The target is a helix-turn-helix domain from Acidipropionibacterium jensenii.

Target sequence: MTAQREEFLRTEEASEYLGGIPSGSLRAWRHQRKGPKSFKLGGVVRYRKSDLDAWIAQQYETSVVGDEVVTS

Starting minibinder: SKKLIAKIIISILKILISELQKVLEDKDMDPKKAKMKKRILVREYIIISRIAKKLGLKEADSYIQYMQDVINDDDEAREIYKEELKKMQ

Structure prediction before any mutation:
């Protein structure tokens, strides 16, 4: 059985992982109950890396431009 | 009225949240100055959160949790919180 380790990022680490989205924005979104999924571990807000990836995919899917094939 | 008092307390909490996040995000701030600002903001938070709890202002609960989460995200602010909580007992 292959062990699968889930990485849990603190807010500042999640900010960096998301390409520099301000940590204040992540905290505001959490308070508004939106943005990437988050939870508390030992009283500290954590982001699962897999949840951040899912959120990125959702953002990409809803906003992507330039993937059309131009034939003319 | 209690609704007005709750709005005032929530406004104060929003200011404390904003100011603490500014301190946490300012990478160029003098460390001693940053620590002093964290202590002042944490002290004010403890006072205002106790008032909100004593008056039963449930509308403030989400903002109290918001500020607590910001404090807990920073190791120094979290330690200051523990220290100040003991002093104020």
């Amino acid at each position: 059985m292959t062990a699968q380790r889930e990485e849990f990022l603190r807010t500042e680490e999640a900010s960096e992982y998301l390409g520099g989205i301000p940590s204040g924005s992540l905290r505001a979104w959490r308070h508004q109950r939106k943005g990437p999924k988050s939870f508390k571990l030992g009283g500290v807000v954590r982001y699962r890396k897999s949840d951040l990836d899912a959120w990125i995919a959702q953002q990409y899917e809803t906003s992507v431009v330039g993937d059309e094939v131009v034939t003319s | 009225s209690k609704k007005l008092i709750a709005k005032i307390i929530i406004s104060i909490l929003k200011i404390l949240i904003s100011e603490l996040q500014k301190v946490l995000e300012d990478k160029d701030m003098d460390p001693k100055k940053a620590k002093m600002k964290k202590r002042i903001l944490v002290r004010e938070y403890i006072i205002i959160s106790r008032i909100a709890k004593k008056l039963g202002l449930k509308e403030a609960d989400s903002y109290i949790q918001y500020m607590q989460d910001v404090i807990n995200d920073d190791d120094e602010a979290r330690e200051i919180y523990k220290e100040e909580l003991k002093k104020m007992q």

All structures and binding outcomes here were predicted by computation, and none was measured in an experiment.

## Trial 1: D69G

Binder D69, on helix 3, formed salt bridges with target R30 and K40 and rested against target V45. Replacing it with glycine was predicted to be severely damaging. The variant could not be placed reliably on the target, probably because glycine gives up both the charge pairing and the packing.

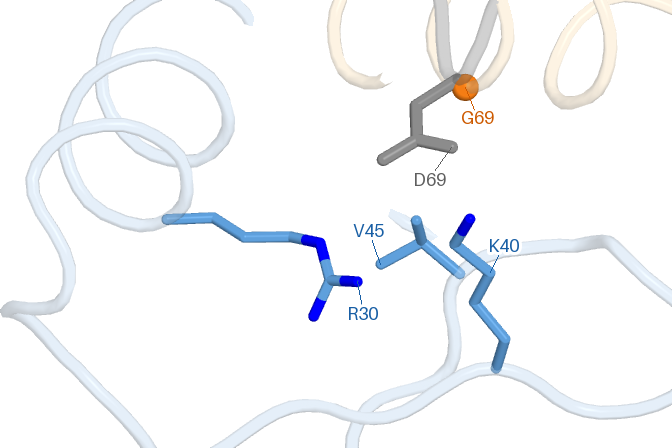
D69G laid onto the earlier pose near target R30, K40 and V45, with the old side chain gray, the new one orange and target residues blue. Only one of the repeated predictions is pictured each time, with dashes for its possible hydrogen bonds; only those that persist from model to model count as bonds in the text.

## Trial 2: I15V + K87L

Neither binder I15 on helix 1 nor K87 on helix 4 had a consistent target contact. The pair scored about level with the running best, still the starting design, and was not kept. The new residues also stayed clear of the target, which likely explains the indifference.

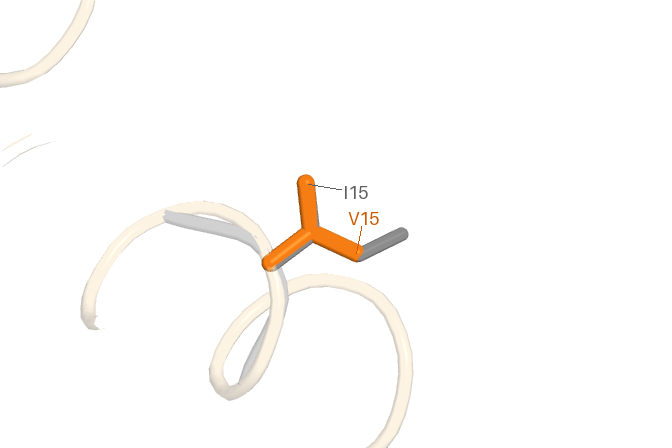
I15V, with no target residue close enough to draw.

## Trial 3: I40E

This substitution put a charge on binder helix 2, where I40 made no lasting contact with the target. It was predicted to be tolerated, without a gain, and was left behind. The glutamate found no partner, suggesting that extra negative charge does little away from the target's basic residues.

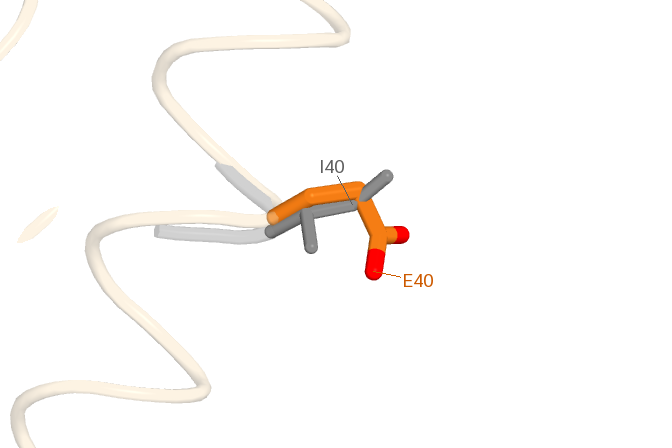
I40E, with no target residue within drawing range.

## Trial 4: D69F + D75T

Two binder aspartates changed: D69, which paired with target R30 and K40, and D75 on helix 4, which paired with target R10. Predicted affinity was far lower, and no dependable binding pose emerged. Lost salt bridges are a plausible cause, although the cost of D75T cannot be separated from that of D69F.

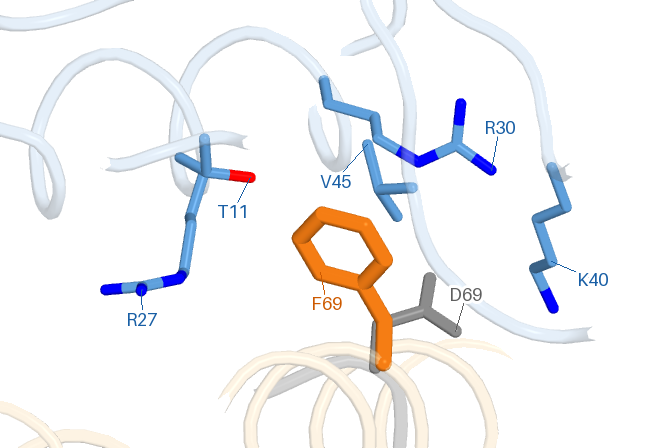
D69F laid onto the earlier pose, with target T11, R27, R30, K40 and V45.

## Trial 5: D73N

Binder D73, on helix 3, lay against target R27 and formed a salt bridge with it, while making a hydrogen bond to target T11 and a backbone hydrogen bond to target R10. The asparagine variant scored far below the running best, and its placement was uncertain. Asparagine is nearly the same size and can still hydrogen bond, so the charged carboxylate appears to be what mattered.

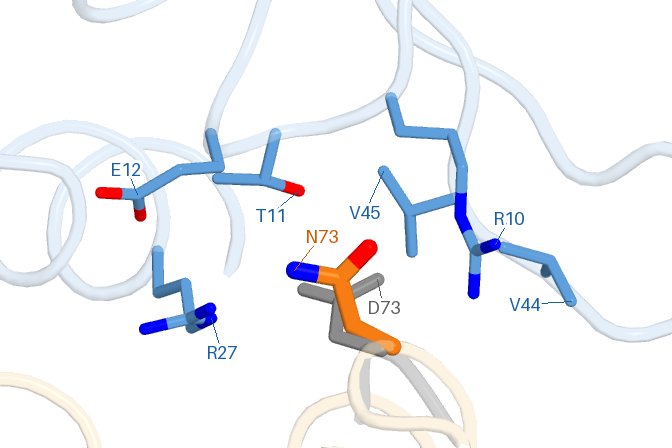
D73N laid onto the earlier pose, with target R10, T11, E12, R27, V44 and V45.

## Trial 6: D69Q + D73E

Both substitutions lengthened a binder side chain, at D69 facing target R30 and K40 and at D73 facing target T11 and R27. Together they were predicted to be highly damaging, leaving no convincing complex. Glutamine removed the charge at 69, which might suffice as an explanation. Glutamate kept the charge at 73 and may have misplaced it, but was never tried alone.

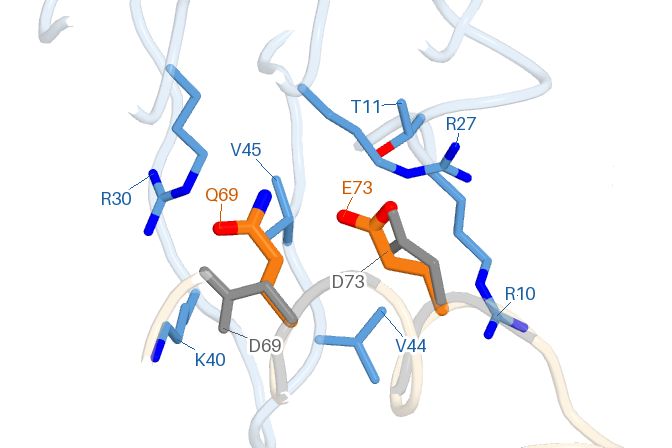
D69Q + D73E laid onto the earlier pose, with target R10, T11, R27, R30, K40, V44 and V45.

## Trial 7: E25D

On binder helix 1, E25 hydrogen bonded to target S23 and the backbone of target G24. Predicted affinity was higher with aspartate, and this variant became the running best. The shorter side chain lost both bonds and gained no stable contact, so the contacts do not explain the improvement.

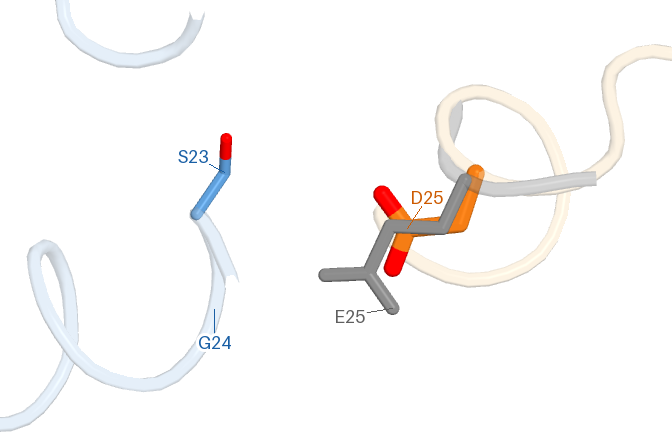
E25D beside target S23 and G24.

## Trial 8: V23I + D26N

Binder V23 on helix 1 and D26 in the following loop had no regular partners on the target. Predicted affinity was essentially unchanged, and the running best stood. Neither replacement engaged the target. Unlike at position 73, turning this aspartate into an amide broke no salt bridge to the target, which may be why it was tolerated.

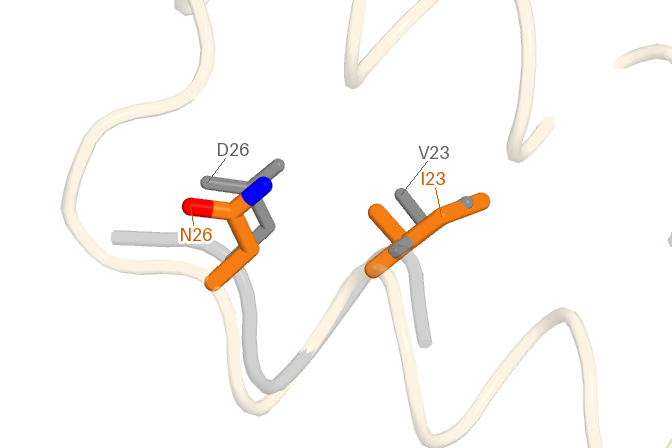
V23I + D26N, with no target residue near enough to show.

## Trial 9: D61L + I64V

Although they sat on helix 3, binder D61 and I64 made no persistent target contact. The double substitution scored above the running best and was carried forward with E25D. L61 and V64 did not engage the target either, but binder N72 gained a backbone hydrogen bond to target R10. The helix may have settled differently, though neither substitution can be credited individually.

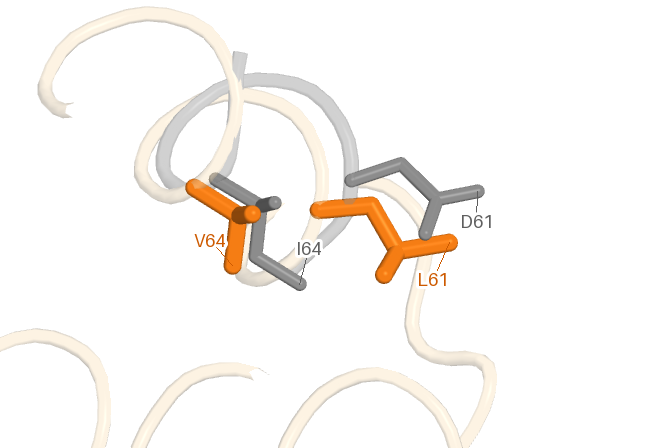
D61L + I64V, with no target residue close enough to appear.

## Trial 10: K27Y + Q65Y

Binder K27, in a loop, formed a salt bridge with target E12, while Q65 on helix 3 only grazed target K40. Two tyrosines here were predicted to be strongly damaging. No trustworthy pose was found. The lost charge pair, the added bulk or both could be responsible.

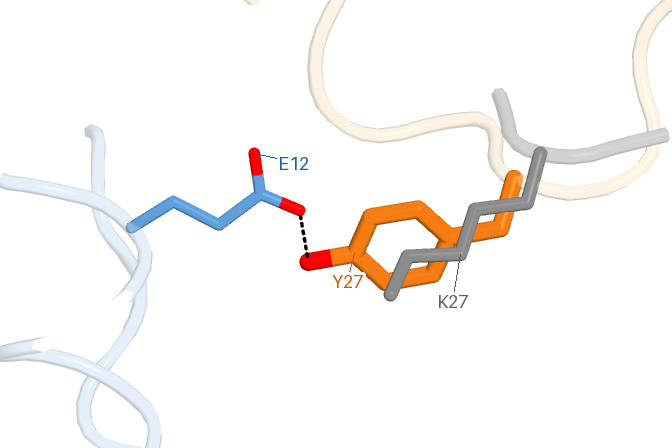
K27Y with target E12.

## Trial 11: Y66L

Binder Y66, on helix 3, lay against R27 and H31 on a target helix. With leucine, predicted affinity was much lower and the binding mode was unresolved. Leucine is hydrophobic too, but its short, branched side chain probably cannot replace a broad aromatic face against arginine and histidine.

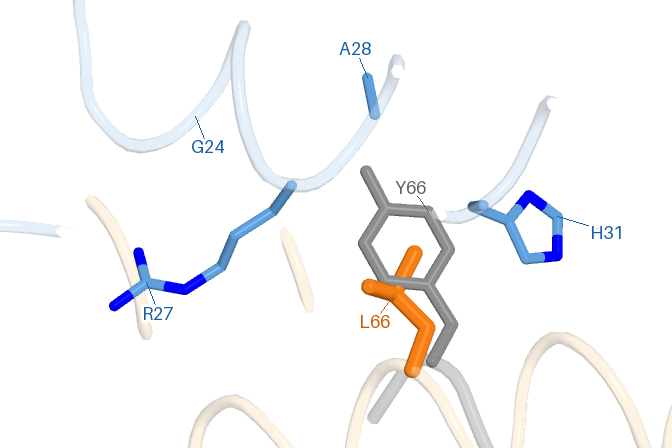
Y66L with target G24, R27, A28 and H31.

## Trial 12: Q21W + D75Y

In the running best, binder Q21 on helix 1 hydrogen bonded to target R27, and binder D75 paired with target R10. The variant scored far below that design and had no well-defined pose. Large aromatics may suit these polar arginine contacts poorly, but the blame cannot be divided between them.

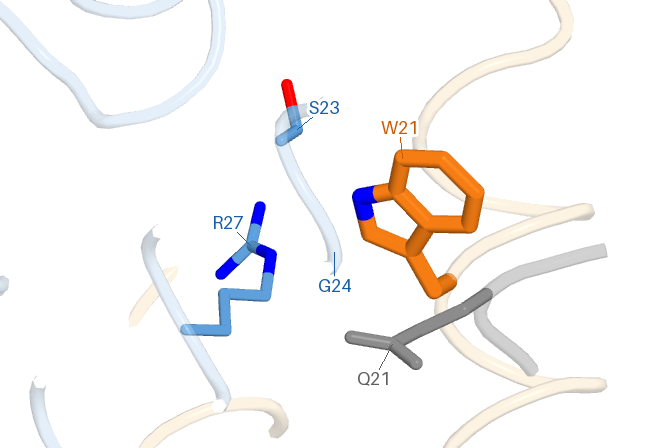
Q21W with target S23, G24 and R27.

## Trial 13: D74R

Binder D74, in the loop between helices 3 and 4, only brushed target R10. Reversing its charge was predicted to be very damaging. R74 gained a salt bridge with target E12 but sat close to the positive target R27. Binder N72 also lost its hydrogen bond to target R10, as did binder R78 to the backbone of target G42. Repulsion and those losses apparently outweighed the new pairing.

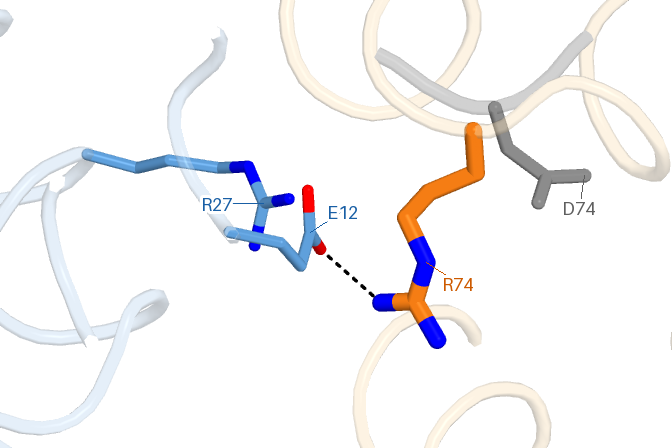
D74R with target E12 and R27.

## Trial 14: L24M + N72F

Binder L24 on helix 1 lightly touched target R27, and N72 on helix 3 made hydrogen bonds, each involving backbone, with target R10 and G43. The combination was predicted to be advantageous and became the running best.

M24 kept the same glancing contact, while F72 traded the hydrogen bonds for packing against target G43. Binder R78 lost its bond to target G42, settled against target V44 and came near the like charge of target R10. Glycine leaves a loop's backbone exposed, so a flat ring may fit well there, although N72F was not tested without L24M.

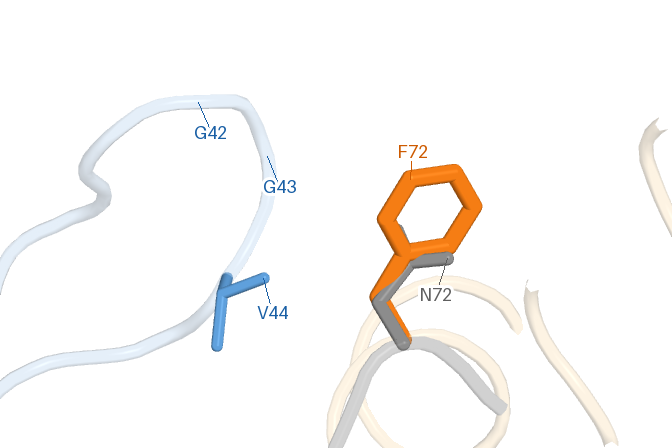
N72F with target G42, G43 and V44.

## Trial 15: F72Y

This substitution added a hydroxyl to the binder ring resting on target G43. It scored about the same as the running best, so phenylalanine stayed. Y72 still covered that glycine, though binder R78 no longer packed against target V44. The shared ring seems to matter more than the hydroxyl.

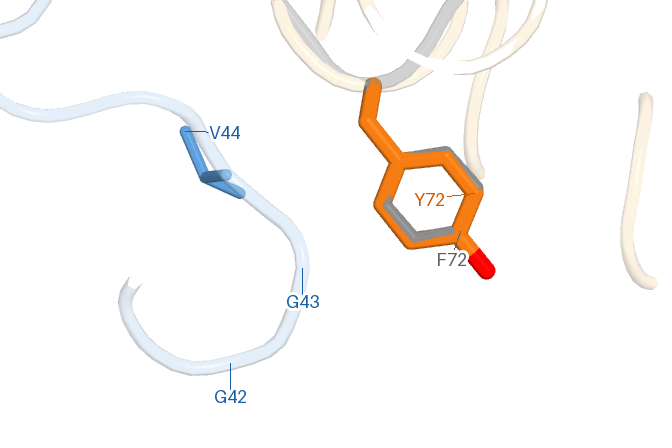
F72Y with target G42, G43 and V44.

## Trial 16: Y66K + D73G

Binder Y66 now lay across target R27, A28 and H31, and binder D73 still held target R10, T11 and R27. Predicted affinity was far lower after both were replaced, and no reliable complex was obtained. This fits the earlier single substitutions at both positions. Lysine may also have been repelled by target R27, but its share is unknown.

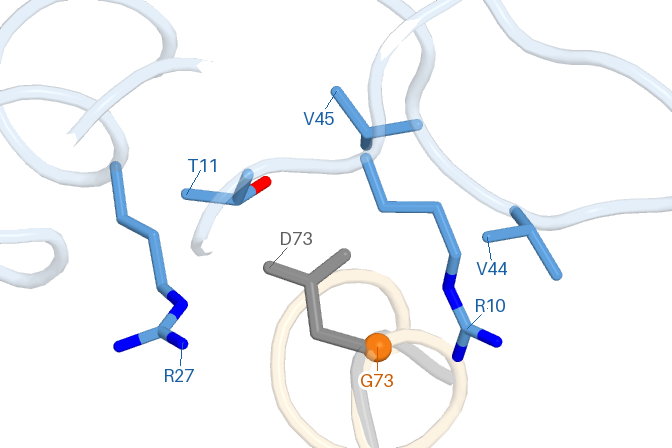
D73G laid onto the earlier pose, with target R10, T11, R27, V44 and V45.

## The resulting design

The best design came from trial 14, carried L24M + E25D + D61L + I64V + N72F, and scored far above the start in predicted binding.

Final sequence: SKKLIAKIIISILKILISELQKVMDDKDMDPKKAKMKKRILVREYIIISRIAKKLGLKEALSYVQYMQDVIFDDDEAREIYKEELKKMQ

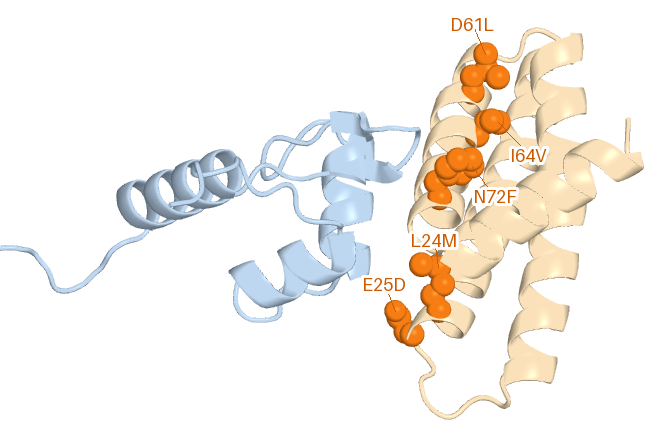
The whole final complex, with the target pale blue, the binder pale orange and side chains that differ from the start as orange spheres.

The predictions favor a binder whose helix 3 presents short acidic side chains to the target's basic residues: D69 for target R30 and K40, and D73 for target R27, with a hydrogen bond to target T11. They also favor an aromatic ring at binder position 66, across target R27, A28 and H31. Phenylalanine and tyrosine did about equally well at 72, over target G43.

Around this core, binder Q21 and V70 met target R27, binder S62 and Y63 met target H31, and binder D75 paired with target R10, though none was changed alone. Aspartate at binder position 25 was preferred to glutamate despite ending up near the like charge of target E12, and D61L + I64V helped without direct contact.

The predictions argue against neutralizing binder D69 or D73, removing the ring at 66, or placing a positive charge at 74 beside target R27. Less certainly, since they came in pairs, bulky aromatics in place of the polar binder residues at 21, 27, 65 and 75 were also disfavored.